Designing an antibody Fv against UPF0235 protein KN64_06720

This site asks a binder to handle two kinds of chemistry at once. Its loops present nonpolar methionine, proline, alanine and valine, while lysine, arginine, glutamate and glutamine lie nearby. A binder has to cover the greasy surface without stranding polar groups that give up their water. The target is UPF0235 protein KN64_06720 from Sulfurovaceae, possibly a single domain of it. All structures and binding outcomes here are predictions from modelled interfaces, not measurements.

Target sequence: MFYSIEQENVTIFIKTQPMASKNEWCGCYGASAIKVRVSAPAVEGSANKELIVFIAKSFKVPKSSVMIESGKSSKLKKVTFPLSEKFQAFVKEMNNGECV

Starting design: VH: DVQLQESGPSLVKPSQTLSLTCSVTGDSISSRFWSWIRKFPGNRLEYMGYVLSDGSAYYNPSLKSRISITRDTSKNQYYLDLNSVTTEDTATYYCANGDGAYWGQGTLVTVSA VL: DIVLTQSPATLSVTPGNSVSLSCRASQSVYEDLHWYQQKSHESPRLLIKYATERLSGIPSRFSGSGSGTDFTLSINSVETEDFGMYFCQQTSYSPATFGGGTKLEIK

Predicted starting complex, target first:
């Protein structure tokens, strides 16, 4: 499972792929992360900034509420943001967040 | 259909600035990031740098003190300036979109006295 | 910088035979490895992105495999139009880097 929810707060584990032509949610990366293509170079801070914007837009949450909790210098990141209806719908389309 | 075309001089003297233009049609340069790549004699490719949709630029550290990549969104063009060239800068210069799906045809620039 | 080592430097093949081209990275680049073809007097052409994903319009005889540090481009039943240079590129770390290339030529 690539996410968890506690007290209306989502935690998600993300594997990023930079230098993509567009931002895109991909399928599971391993058992416990989701792969995201990011339309930004693999330059410190640039890909992270673009990821934050993409998450905020995808799930209709404030950009300032999206936090990279760990992995700022890594391809594998732990990210948190408020629970939203858009996120609940997204997870249902993604096999309820289960990675097999 | 996205197309890119390089233009500029084919001969530059040592110590001068090499200046190239990439003209883009079929897409807005504000919607993507764009790059310059060069190919030396002997088939060595070097990623020079790129410009993002917000106008910020990033450069290969090997070129950082000499390179500038800028753009003019009203002309749908972006530019390469490489200062203080030497004969080691003789190469074919390409512009390309950020993910490498679209390339210009390339322009050979010779640095010679 | 990430060094990509391509081997062999030159590969001679009779049309109809199959070949494999190697690209090895100096450290893990995950799946962020791409393959280009460049024929004489042409611009590079992206064939495979992210190690295995063939672009639309690329013949199915081209396939990519590998992850981490070891990557392979396979061409099943080489055709005369396939001769030229092949480069790998990594985009996992800045600056993006290319391998030295493999020349595919007629035997």
């Amino acid at each position: 499972m690539f996410y968890s929810i506690e007290q209306e707060n989502v935690t998600i584990f993300i594997k990023t792929q930079p230098m993509a032509s567009k931002n895109e949610w991909c399928g599971c990366y391993g058992a416990s992360a989701i792969k995201v293509r990011v339309s930004a170079p693999a330059v410190e801070g640039s890909a992270n900034k673009e990821l934050i914007v993409f998450i905020a837009k995808s799930f209709k949450v404030p950009k300032s509420s999206v936090m990279i909790e760990s992995g700022k210098s890594s391809k594998l990141k732990k990210v948190t943001f408020p629970l939203s209806e858009k996120f609940q719908a997204f997870v249902k389309e993604m096999n309820n967040g289960e990675c097999v | 259909d996205v197309q890119l075309q390089e233009s500029g001089p084919s001969l530059v003297k040592p110590s001068q600035t090499l200046s190239l233009t990439c003209s883009v049609t079929g897409d807005s340069i504000s919607s993507r990031f764009w790059s310059w790549i060069r190919k030396f004699p002997g088939n060595r490719l070097e990623y020079m740098g790129y410009v993002l949709s917000d106008g910020s630029a990033y450069y290969n550290p090997s070129l950082k003190s000499r390179i500038s990549i800028t753009r003019d969104t009203s002309k749908n063009q972006y530019y390469l300036d490489l200062n203080s060239v030497t004969t080691e800068d003789t190469a074919t210069y390409y512009c390309a979109n950020g993910d490498g799906a679209y390339w210009g045809q390339g322009t050979l620039v010779t640095v010679s006295a | 910088d990430i060094v990509l080592t391509q081997s062999p430097a030159t590969l001679s093949v009779t049309p109809g035979n199959s070949v494999s081209l190697s690209c090895r990275a100096s450290q893990s680049v995950y799946e962020d490895l791409h393959w280009y073809q460049q024929k004489s007097h042409e611009s590079p052409r992206l064939l495979i992105k992210y190690a295995t994903e063939r672009l639309s319009g690329i013949p199915s005889r081209f396939s990519g495999s590998g992850s981490g540090t070891d990557f392979t481009l396979s061409i099943n039943s080489v055709e005369t139009e396939d001769f030229g240079m092949y480069f790998c590129q990594q985009t996992s770390y800045s600056p993006a880097t290319f391998g030295g290339g493999t020349k595919l030529e007629i035997k």

The binder is an antibody Fv, with heavy-chain residues marked HC and light-chain residues LC. Numbering is sequential along each chain and follows no antibody scheme. At the start, HC Phe33, HC Tyr47 and LC Thr91 gather around target Met19, while HC Tyr50 and HC Leu52 rest on target Pro41. The light chain also reaches target Lys15, Gln17, Arg37 and Lys75. Each trial is made on, and compared with, the best design so far.

The first trial is LC Ser94→Gly, and the bottom line is improved predicted binding. In CDR-L3, the serine only grazes target Ala42 and Val43. Glycine forms a backbone-to-backbone hydrogen bond with Ala42, and LC Tyr93 now packs against target Lys75. Removing the side chain probably lets the two backbones meet. The mutation is carried forward.

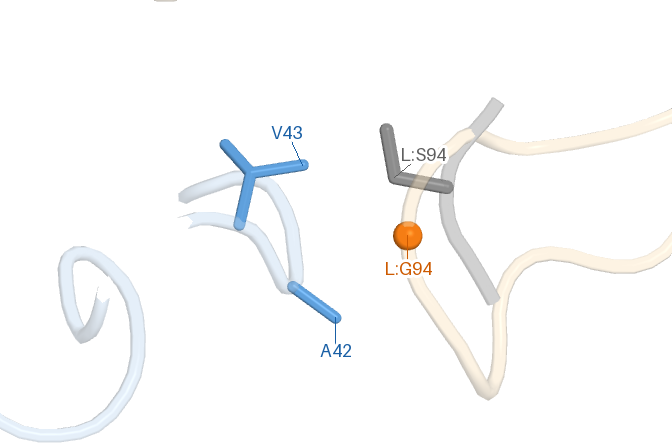
LC Ser94→Gly near target Ala42 and Val43, with the old side chain gray, the new one orange and target residues blue. Each close-up shows one of several predicted models, with close polar atoms joined by dashes; the description keeps to bonds found in a majority of the models.

With LC Asp32→Ser, predicted affinity decreases. In the best design so far, this CDR-L1 aspartate forms a salt bridge with target Lys15 and a hydrogen bond with Gln17. Serine, shorter and uncharged, merely brushes Gln17, and the salt bridge from HC Asp54 to target Lys49 also disappears. The carboxylate seems well suited to serving both a charged and a polar neighbour, and it stays.

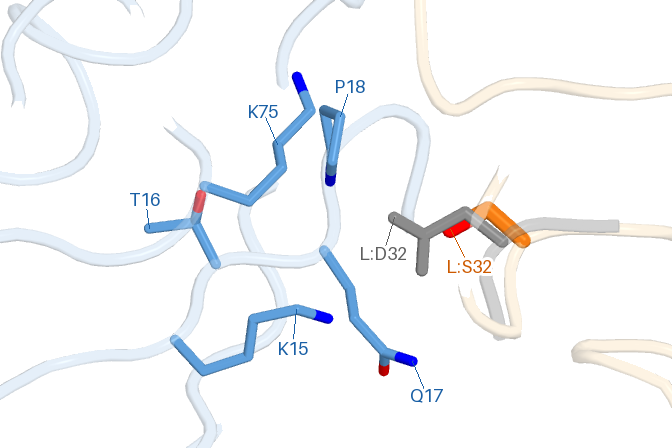
LC Asp32→Ser with target Lys15, Thr16, Gln17, Pro18 and Lys75.

The variant LC Ser92→Asp has a predicted affinity similar to that of the best design so far. Both residues hydrogen-bond to target Lys75 through their CDR-L3 backbone. Aspartate adds packing and a salt bridge to that lysine, but LC Tyr93 loses its hold on it. The exchange may simply cancel out, especially as exposed salt bridges compete with water. Serine is retained.

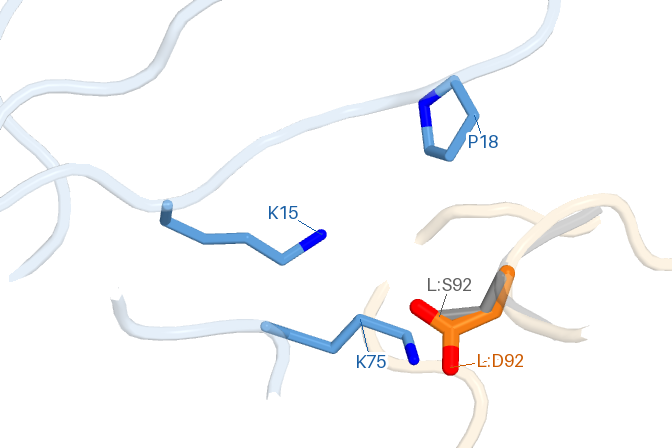
LC Ser92→Asp with target Lys15, Pro18 and Lys75.

According to the prediction, LC Gly94→Thr makes the binder worse at holding the target. Threonine still hydrogen-bonds to the backbone of target Ala42, but glycine's backbone-to-backbone pairing is gone. HC Tyr58 leaves target Ser46, and LC Tyr93 leaves target Lys75. As with serine, a side chain here appears to hinder close approach, so glycine remains.

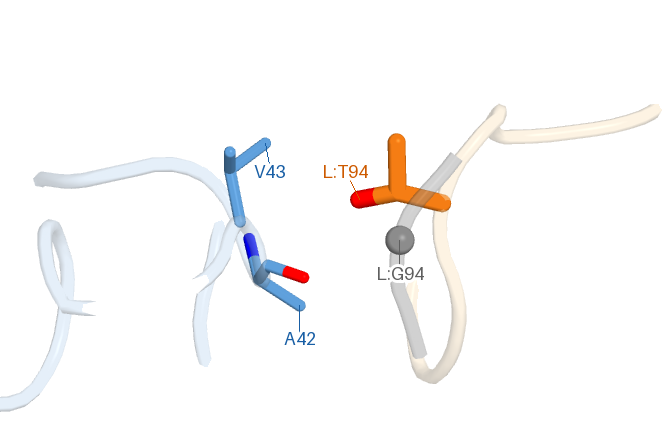
LC Gly94→Thr with target Ala42 and Val43.

In summary, HC Tyr59→Arg is predicted to be a neutral change. Neither residue makes lasting contact with the target from this CDR-H2 position. Elsewhere, HC Tyr47 loses target Met19 and HC Tyr58 loses target Ser46, without evident cost. The new charge finds no target partner, and the mutation is not kept.

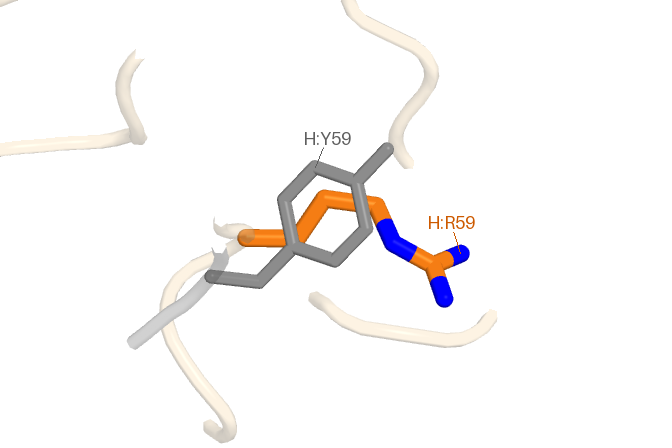
HC Tyr59→Arg, with no target residue near enough to be drawn.

For HC Gly98→Leu, predicted binding deteriorates sharply. The glycine, in the short CDR-H3, lies just within reach of target Met19. With leucine the complex cannot be modelled reliably, so there are no new contacts to interpret. Leucine may crowd the space that methionine needs, or the loop may depend on a backbone shape that suits glycine. Glycine stays.

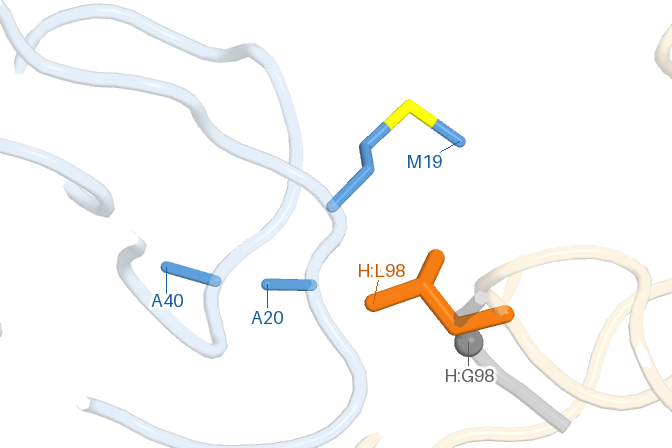
HC Gly98→Leu with target Met19, Ala20 and Ala40.

The bottom line on HC Tyr50→Ile/LC Tyr50→Asn is poorer predicted binding. In CDR-H2, isoleucine keeps the tyrosine's packing on target Met19 and Pro41 but misses Val43. In CDR-L2, the tyrosine lies against target Gln17 and Arg37 and hydrogen-bonds to the Pro18 backbone, whereas asparagine packs and hydrogen-bonds only with Gln17. HC Phe33 trades target Ala40 and Pro41 for Ala20, LC Tyr30 gains target Leu76, and HC Asp54 loses its salt bridge. Both replacements cover less than the rings do, but their effects cannot be separated. Neither is kept.

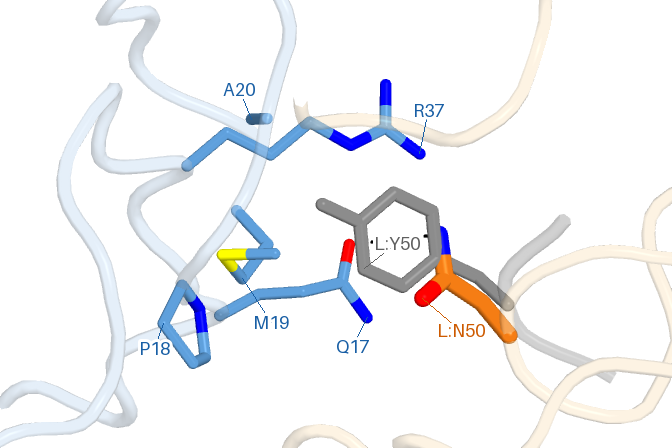
LC Tyr50→Asn with target Gln17, Pro18, Met19, Ala20 and Arg37.

Following LC Tyr50→Gly, predicted affinity decreases. Glycine retains none of the tyrosine's contacts, and the binder shifts on the target. HC Arg32 picks up hydrogen bonds to target Ser21, but HC Tyr47 and HC Tyr50 leave target Met19, and HC Leu52 leaves target Pro41. This single mutation suggests that the tyrosine, with a flat ring for packing and a hydroxyl for hydrogen bonding, helps fix the whole orientation. It stays.

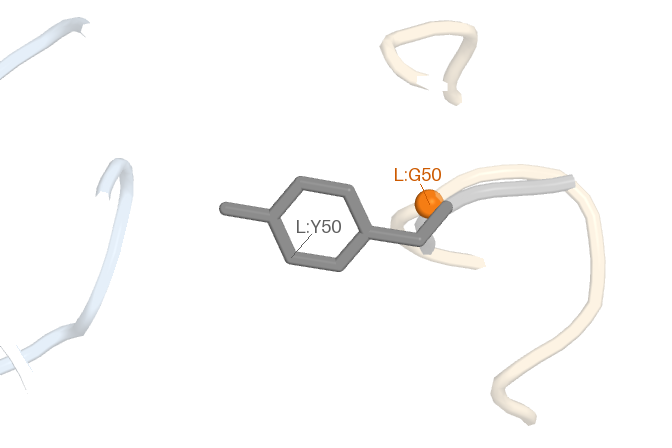
LC Tyr50→Gly, with the old binder superimposed on the new pose and no target residue near enough to be drawn.

The variant LC Glu31→Trp has a far lower predicted affinity. In the best design so far, this CDR-L1 glutamate packs against target Tyr29 and hydrogen-bonds to it. Tryptophan finds no stable contact. The binder again moves, with HC Arg32 engaging target Ser21 as packing on Met19 and Pro41 is lost. A bulky ring apparently cannot stand in for a flexible hydrogen-bond acceptor here, and glutamate is retained.

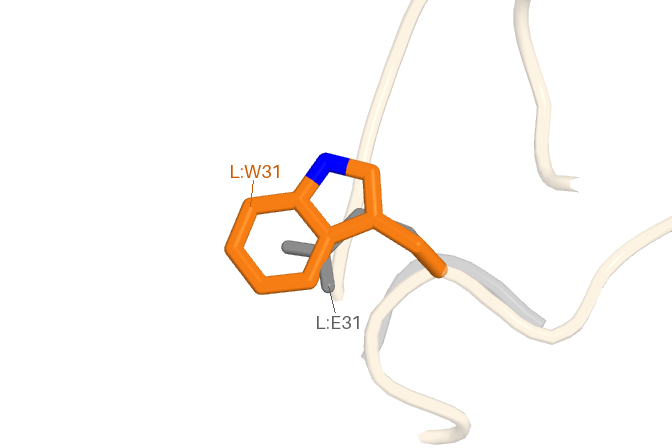
LC Glu31→Trp, with the old binder overlaid on the new pose and no target residue close enough to show.

According to the prediction, HC Leu52→Met makes the binder better at holding the target. From CDR-H2, leucine packs on target Pro41 alone, while methionine covers Ala40 as well. Its longer, unbranched side chain probably follows this nonpolar loop more closely. The mutation joins the best design so far.

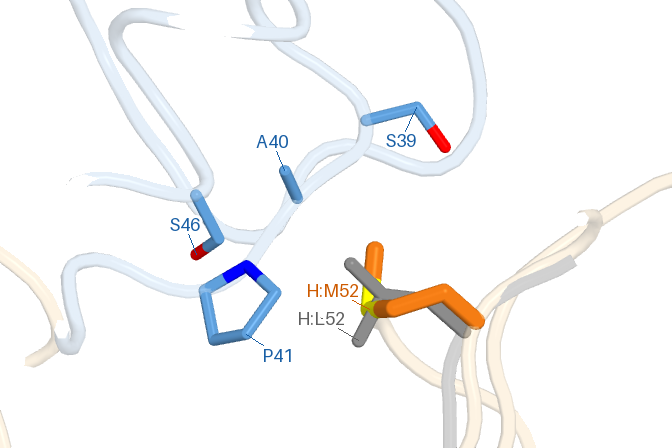
HC Leu52→Met with target Ser39, Ala40, Pro41 and Ser46.

In summary, LC Ala96→Val is a predicted setback. The CDR-L3 alanine has no persistent target contact, and valine reaches target Met19. However, HC Tyr50 loses target Val43 and HC Tyr58 loses target Glu44. The extra bulk may nudge the target away from CDR-H2, costing more than the new contact returns. Alanine stays.

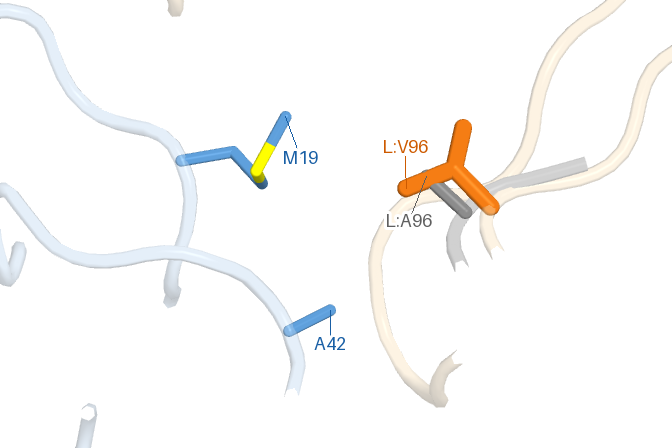
LC Ala96→Val with target Met19 and Ala42.

For LC Ser92→Glu/LC Gly94→Leu, predicted binding deteriorates greatly. The original CDR-L3 residues use their backbones to hydrogen-bond to target Lys75 and Ala42, respectively, and the variant yields no trustworthy model of the complex. Leucine is a plausible suspect, given the earlier results at LC position 94, but this trial does not isolate it. Both mutations are dropped.

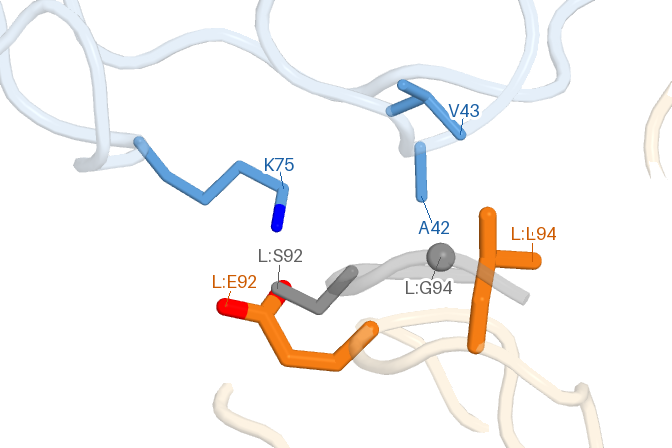
LC Ser92→Glu/LC Gly94→Leu with target Ala42, Val43 and Lys75.

The bottom line on HC Phe33→Ile/LC Tyr30→Ile is much poorer predicted binding. In CDR-H1, phenylalanine spans target Met19, Ser39, Ala40 and Pro41, whereas isoleucine keeps only Ser39 and Ala40. In CDR-L1, isoleucine packs on target Lys15 and Lys75 just as tyrosine does. LC Glu31 swaps target Tyr29 for a salt bridge with Lys35, LC Asp32 loses its hydrogen bond to target Gln17, and HC Tyr50 leaves target Val43. Thinner coverage of the nonpolar patch is a likely cause, although either mutation could contribute. Neither is carried forward.

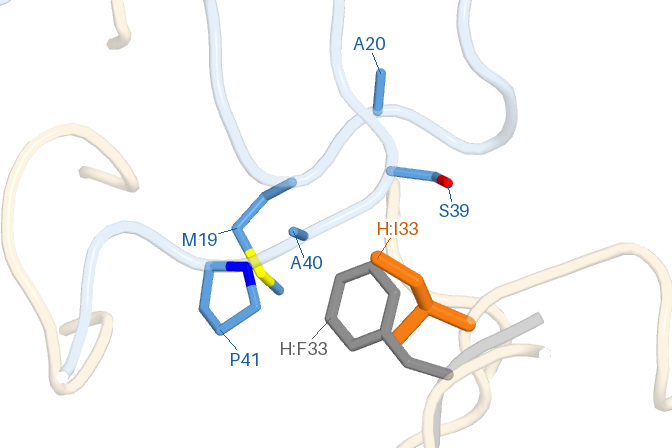
HC Phe33→Ile with target Met19, Ala20, Ser39, Ala40 and Pro41.

With HC Tyr50→Trp/LC Thr91→Val, predicted affinity increases. In CDR-H2, tryptophan keeps the tyrosine's packing on target Pro41 and Val43 but gives up Met19. In CDR-L3, valine packs on Met19 as threonine does. No new partner explains the gain. The broader ring may fit the proline better, or replacing threonine's hydroxyl with a methyl may suit the methionine. Both mutations are kept, with the credit unresolved.

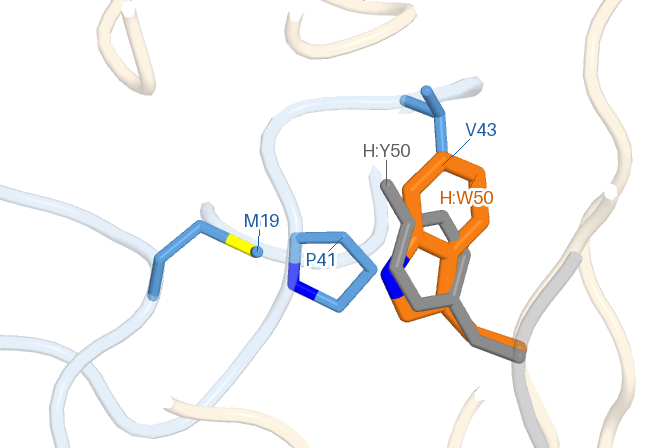
HC Tyr50→Trp with target Met19, Pro41 and Val43.

The variant LC Glu53→Asp/LC Ser92→Leu has a lower predicted affinity. The shorter acid in CDR-L2 preserves the salt bridge with target Arg37, and LC Lys49 no longer sits near that like charge. Leucine keeps the backbone hydrogen bond to target Lys75 and adds packing, while LC Tyr93 loses its own. That same loss is tolerated with aspartate at LC position 92, so the contacts do not clearly explain the decline. Neither mutation is kept.

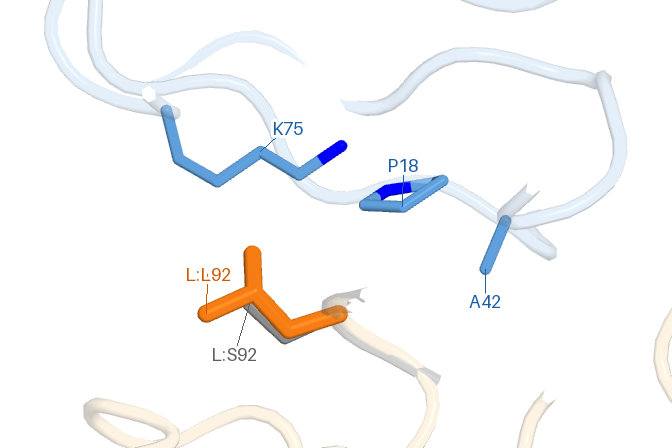
LC Ser92→Leu with target Pro18, Ala42 and Lys75.

The best design overall carries HC Tyr50→Trp/HC Leu52→Met/LC Thr91→Val/LC Ser94→Gly. It is predicted to bind far better than the starting design, and its interface is modelled with confidence.

Final design: VH: DVQLQESGPSLVKPSQTLSLTCSVTGDSISSRFWSWIRKFPGNRLEYMGWVMSDGSAYYNPSLKSRISITRDTSKNQYYLDLNSVTTEDTATYYCANGDGAYWGQGTLVTVSA VL: DIVLTQSPATLSVTPGNSVSLSCRASQSVYEDLHWYQQKSHESPRLLIKYATERLSGIPSRFSGSGSGTDFTLSINSVETEDFGMYFCQQVSYGPATFGGGTKLEIK

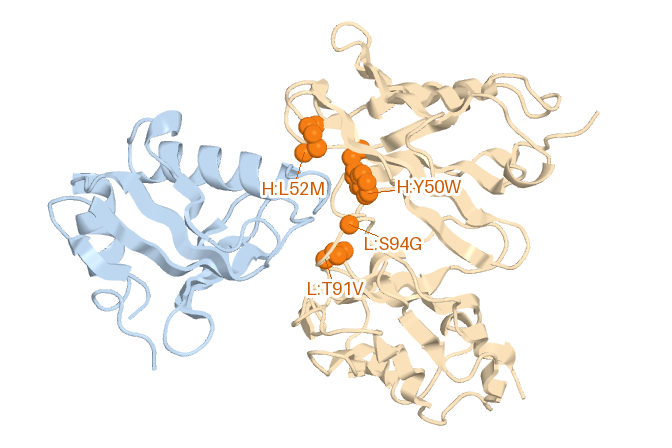
The whole final complex, with the target pale blue, the binder pale orange and side chains that differ from the start as orange spheres.

The predictions favor close, nonpolar coverage of target Met19 and the loop from Ala40 to Val43. In the final design this comes from aromatic rings at HC Phe33, HC Tyr47 and HC Trp50, flexible HC Met52 and compact LC Val91, although the tryptophan and valine are tested only together. Beside this patch they favor very small residues: LC Gly94 for backbone pairing with target Ala42, and HC Gly98 and LC Ala96 near target Met19.

On the polar side, they favor LC Tyr50 against target Gln17, Pro18 and Arg37, LC Asp32 for target Lys15 and Gln17, and LC Glu31 for target Tyr29. Salt bridges from LC Glu53 to target Arg37, HC Asp54 to target Lys49 and HC Lys64 to target Glu44 are also present, though their individual worth is untested. They argue against adding bulk at the small positions or LC Glu31, removing the LC Tyr50 ring or the LC Asp32 charge, and counting on a new contact that displaces existing ones.